The target was a 3-hydroxyacyl-ACP dehydratase from Dyadobacter.

Target sequence: MPQNDIFTIIGIDSTADTIASEVRINAEHHLFEGHFPGTPVTPGVIQLQMVKTVLEQHLQKELQLKSVRTCKFLEVLNPNVTPVIRLNIKYKIQEVIEVTASGVFEGTTFFKAQATYQ

Starting binder sequence: QIIVELVEFLLKKIEEKGKFKPKFFYYKKPSKKEVKAFAKYLREEGMEEKKIKKLVKYLLENDIYIN

All structures and effects described here were predicted by a model, and none was tested experimentally.

With arginine in place of the binder's Leu10, predicted affinity for the target rose. Both side chains rested against target Val45 from the binder's first helix, and binder Ile66 gained a contact with target Gly44. Arginine's long aliphatic stem may have preserved the nonpolar contact while its charge reached solvent. This mutant became the baseline.

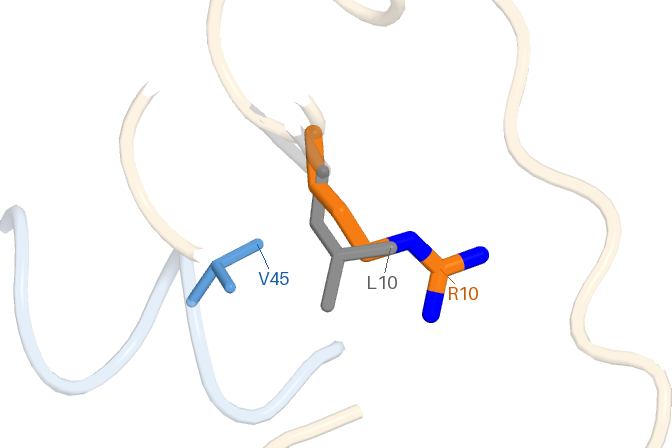
Arginine in place of Leu10 beside target Val45, with the old side chain gray, the new one orange and target residues blue. In every panel, a dashed line is a polar contact in that particular model; the text counts only contacts that most of the models share.

According to the model, glycine in place of Ile14 together with tyrosine in place of Lys19 likely weakened binding greatly. Helical Ile14 had lain against target Leu31 and Ile46, whereas loop residue Lys19 only grazed target His30 and Leu31. The mutant could not be placed reliably on the target and was discarded. Losing a hydrophobic side chain was a plausible cause, but the two mutations were not separated.

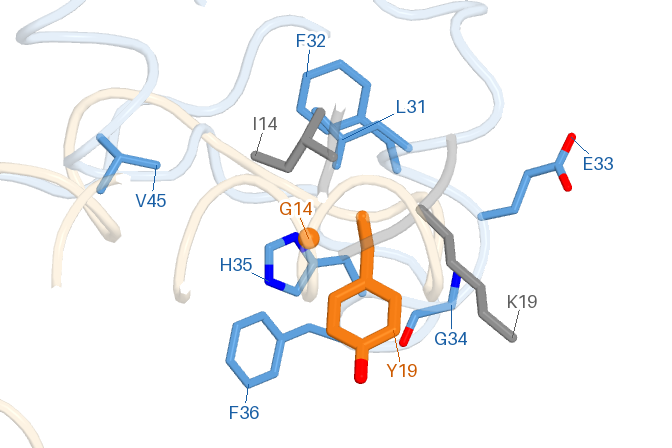
Glycine in place of Ile14 and tyrosine in place of Lys19, overlaid on the earlier pose, with target Leu31 to Phe36 and Val45.

When introduced into the baseline, tyrosine in place of Ile14 severely impaired predicted binding. The contacts with target Leu31 and Ile46 disappeared, and the tyrosine found no stable partner. Binder Gln1 gained a contact with target Val68, while Ile66 left target Gly44. The site seemed to suit a compact aliphatic group better than a large, polar-tipped ring, and Ile14 was retained.

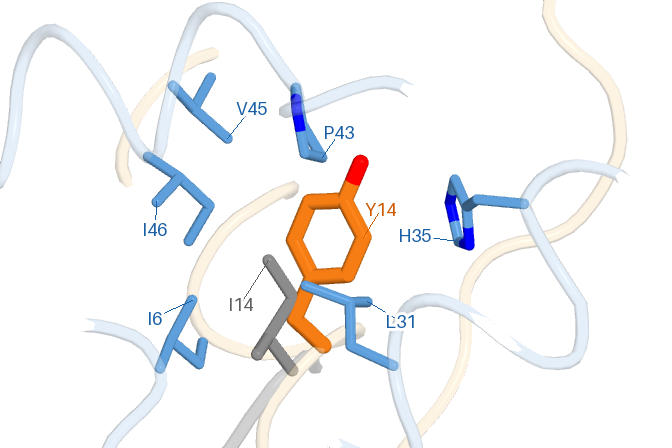
Tyrosine in place of Ile14, with target Leu31, His35, Pro43, Val45 and Ile46.

Tyrosine in place of Gly18 left the binder's modelled hold on the target far looser than the baseline's. The backbone of this loop glycine had formed a hydrogen bond with target His30, and the mutant had no dependable binding position. The loop may have needed glycine's small size or conformational freedom, so Gly18 stayed.

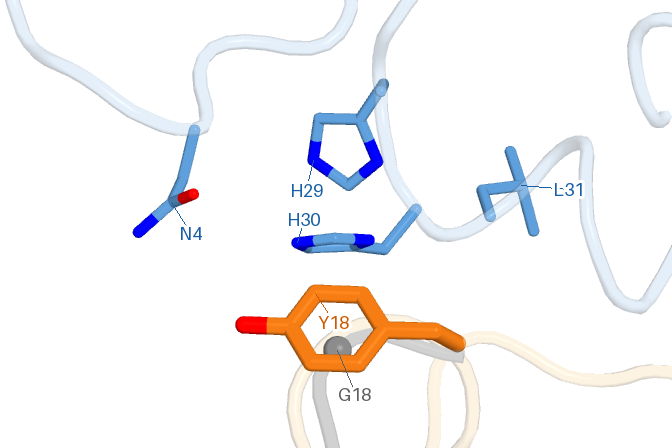
Tyrosine in place of Gly18, with target Asn4, His29, His30 and Leu31.

With glutamate in place of Tyr26, computed affinity increased. The loop tyrosine had made no consistent target contact, but glutamate hydrogen-bonded to the backbone of target Gly44 and leaned against Phe73. Binder Gly18 also gained a backbone hydrogen bond with target Leu31, although Ile66 lost touch with Gly44. The carboxylate probably supplied an acceptor for an exposed backbone amide, and the mutation was carried forward.

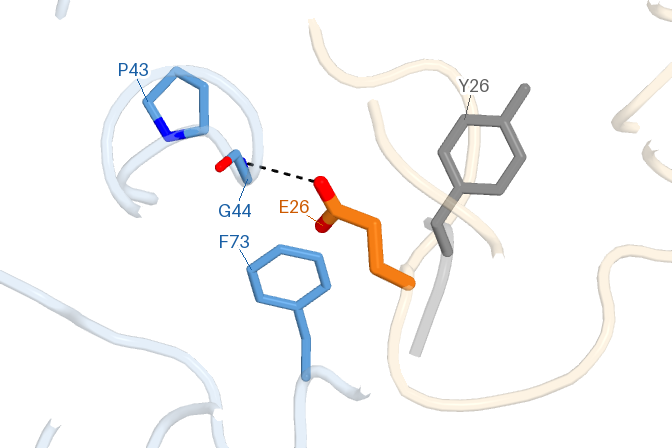
Glutamate in place of Tyr26, with target Pro43, Gly44 and Phe73.

The model indicated that lysine in place of Gln1 likely diminished binding sharply. The terminal glutamine had touched Ser67 and hydrogen-bonded to the backbone of Val68, both in a target strand. With lysine, the binder's placement became uncertain. Glutamine's amide can both donate and accept hydrogen bonds, which may have suited the strand better than a charged group that only donates. Gln1 was kept.

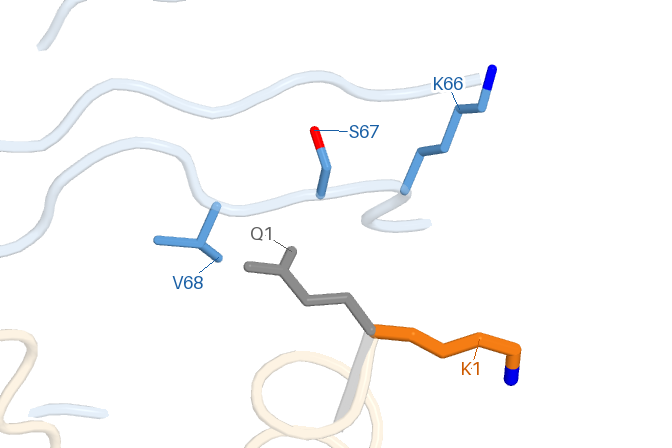
Lysine in place of Gln1, with target Lys66, Ser67 and Val68.

Introducing tyrosine in place of Lys21 strongly impaired predicted binding. The loop lysine had lain against target His35, whereas tyrosine made no lasting contact, and binder Glu26 lost both Gly44 and Phe73. New contacts from binder Ile64, Ile66 and Asn67 to target Arg69, Val68 and Gly44, respectively, evidently did not compensate. The baseline was unchanged.

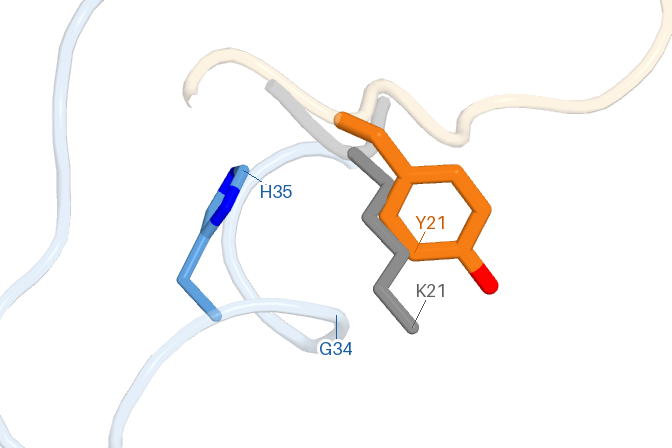
Tyrosine in place of Lys21, with target Gly34 and His35.

Valine in place of Ile64 loosened the predicted hold relative to the baseline. Both residues, near the binder's C-terminus, contacted target Val68 and Thr70. Valine is one methylene smaller, but the unchanged contacts did not explain the decline. The mutant was set aside.

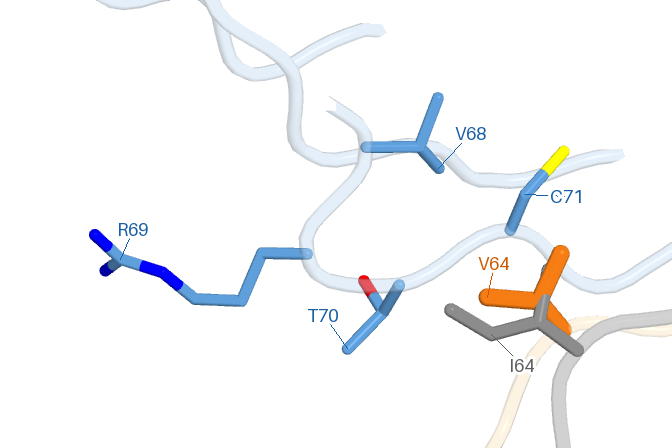
Valine in place of Ile64, with target Val68, Arg69, Thr70 and Cys71.

With leucine in place of Val4, predicted affinity fell steeply. Val4 had sat in the first helix against target strand residues Leu65 and Ser67, and the mutant yielded no reliable bound arrangement. The space between helix and strand may have been too tight for a longer side chain, and valine remained.

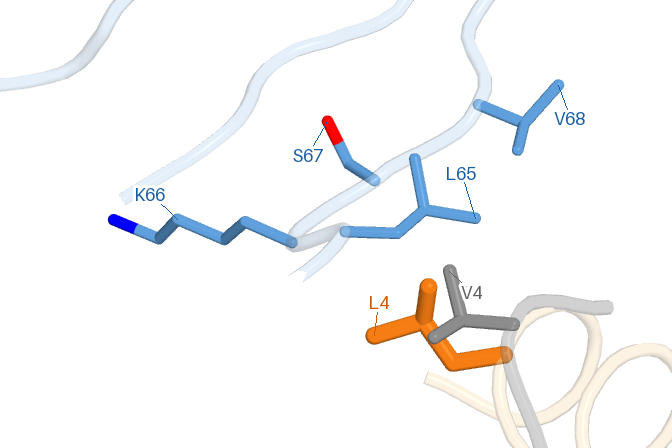
Leucine in place of Val4, with target Leu65, Lys66, Ser67 and Val68.

By the model's estimate, asparagine in place of Asp63 likely diminished binding. Either loop residue only brushed target Cys71, so the contacts offered no explanation. The mutation kept the side chain's size but removed its negative charge, which may have mattered near target Lys72. It was not adopted.

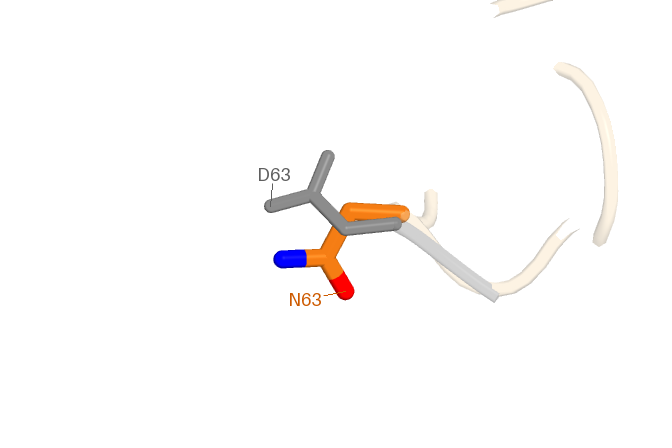
Asparagine in place of Asp63, with no target residue close enough to be drawn.

When introduced into the baseline, glutamate in place of Asp63 greatly impaired computed binding. The marginal contact with target Cys71 persisted, but binder Gly18 lost its hydrogen bond to Leu31, and Glu26 separated from Gly44 and Phe73. Charge alone was therefore insufficient. Both mutants at this position suggested a need for a short acidic side chain, and Asp63 was retained.

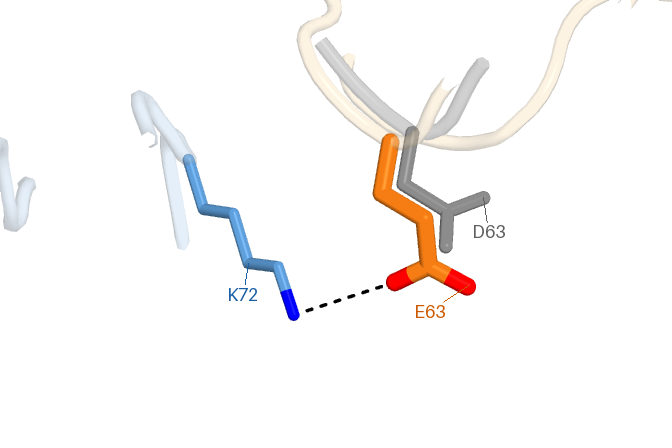
Glutamate in place of Asp63, with target Lys72.

Histidine in place of Arg10 made the modelled hold much looser than the baseline's. Histidine still met target Val45, and binder Ile66 gained Val68, but Pro22 lost target His35 and Glu26 lost Phe73. Since leucine, arginine and histidine all reached Val45, that contact could not explain their differences. A long, flexible side chain may have fitted best, and Arg10 stayed.

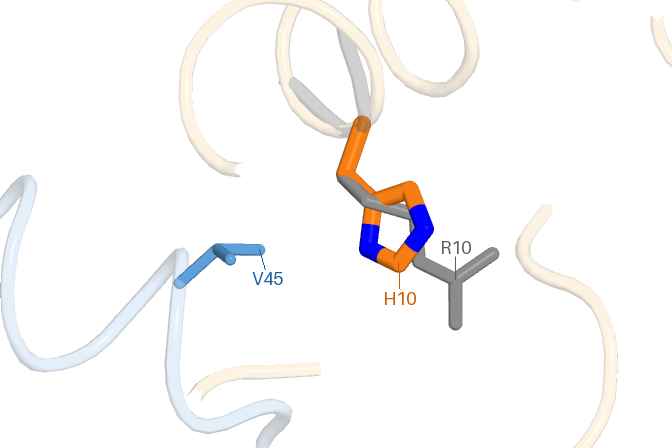
Histidine in place of Arg10, with target Val45.

With methionine in place of Phe25, predicted affinity rose. The phenylalanine had no regular target partner, whereas methionine settled against Phe36 in a target loop. Its flexible, nonpolar chain probably reached a surface that the rigid ring could not. Although binder Tyr27 lost target Leu74 and Ile66 lost Cys71, this mutant became the baseline.

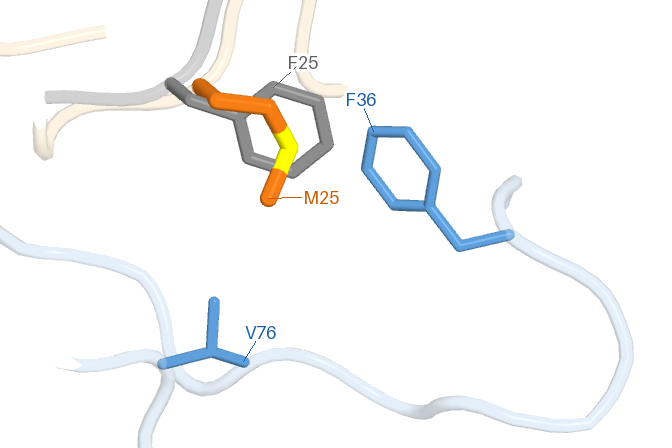
Methionine in place of Phe25, with target Phe36 and Val76.

In this new background, the model suggested that tyrosine in place of Lys21 likely reduced binding greatly. The contact with target His35 gave way to a glancing one with Phe36. Binder Lys23, Tyr27 and Ile66 gained contacts, but Gln1 no longer rested on target Val68, Gly18 lost its bond to Leu31, and Met25 left Phe36. Both backgrounds thus suggested that a flexible lysine suited His35 better than a bulky ring, and Lys21 was kept.

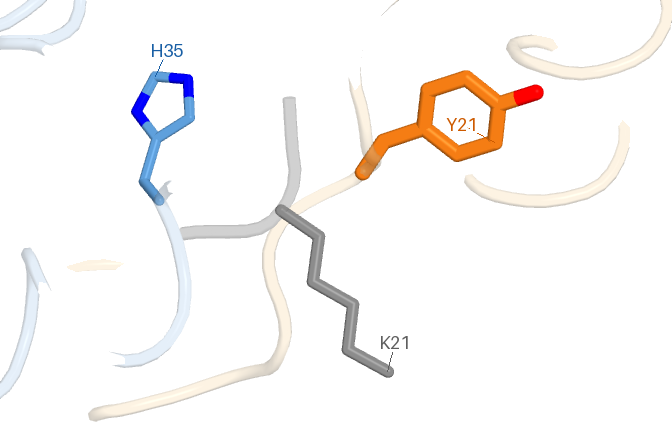
Tyrosine in place of Lys21, with target His35.

Introduced together, tyrosine in place of Pro22 and arginine in place of Tyr65 severely impaired predicted binding. In the baseline, Pro22 had no persistent contact and Tyr65 only skimmed target Phe73. In the mutant the binder shifted, and the new loop residues grazed target Val45 and Gly34, respectively. Binder Ile14 and Gly18 lost Leu31, and Met25 lost Phe36. The original residues may have supported the binder's shape, but neither mutation could be blamed individually, and both were dropped.

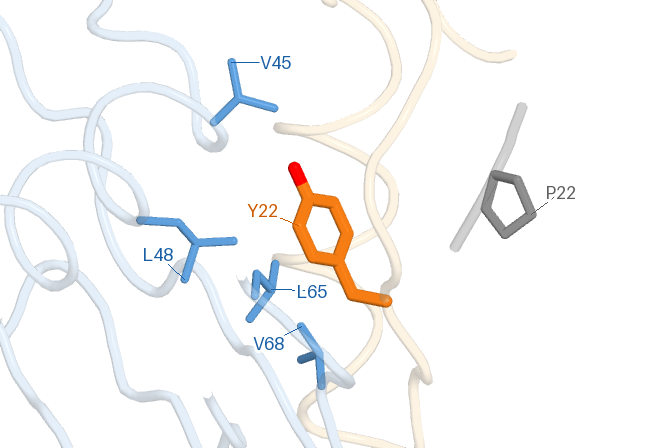
Tyrosine in place of Pro22, with the old binder overlaid on the new pose, beside target Val45, Leu48, Leu65 and Val68.

Phenylalanine in place of Lys23, combined with valine in place of Ile64, left the predicted hold tighter than the baseline's. Neither residue at loop position 23 engaged the target consistently. Val64 only brushed target Val68 and Cys71, where isoleucine had rested on Val68 and Thr70, and binder Ile66 gained a contact with Phe73. Valine alone had been unfavorable in an earlier baseline, but phenylalanine was never tried alone, so the gain could be credited only to the pair. Both mutations were kept.

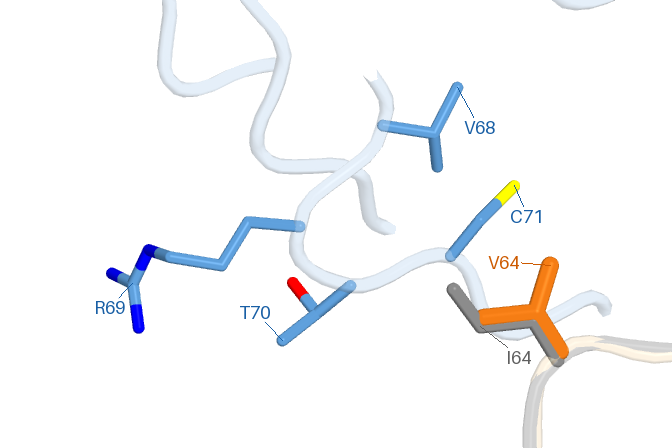
Valine in place of Ile64, with target Val68, Arg69, Thr70 and Cys71.

This mutant was the best design overall, carrying Arg10, Phe23, Met25, Glu26 and Val64. It was predicted to bind far better than the starting binder, and its interface was modelled with confidence.

Final binder sequence: QIIVELVEFRLKKIEEKGKFKPFFMEYKKPSKKEVKAFAKYLREEGMEEKKIKKLVKYLLENDVYIN

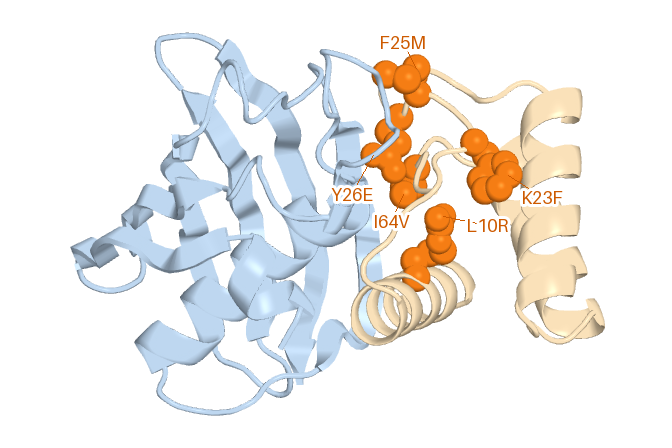
The whole final complex, with the target pale blue, the binder pale orange and side chains that differ from the start as orange spheres.

Overall, the predictions favored a binder helix presenting aliphatic side chains to the target's nonpolar surface: Ile3 at Val68, a small Val4 at Leu65 and Ser67, Val7 and Leu11 at Val45, and Ile14 at Leu31 and Ile46. Beside Val45, position 10 did best with a long, flexible arginine. Polar anchors came from binder Gln1 and Glu26, bonded to the backbones of target Val68 and Gly44, from the Gly18 backbone paired with target Leu31, and from Asp63, which formed a salt bridge with target Lys72 in the final model. Binder Phe20, Lys21 and Pro22 covered target Leu31, His35, Phe36 and Pro43, while Ile66 met Phe73. Methionine was preferred at position 25, although its Phe36 contact was not evident in the final model.

The predictions disfavored tyrosine at binder positions 14, 18 and 21, leucine at 4, lysine at 1, histidine at 10, and either neutralizing or lengthening Asp63. They favored valine at 64 only in the design that also carried Phe23 and Met25.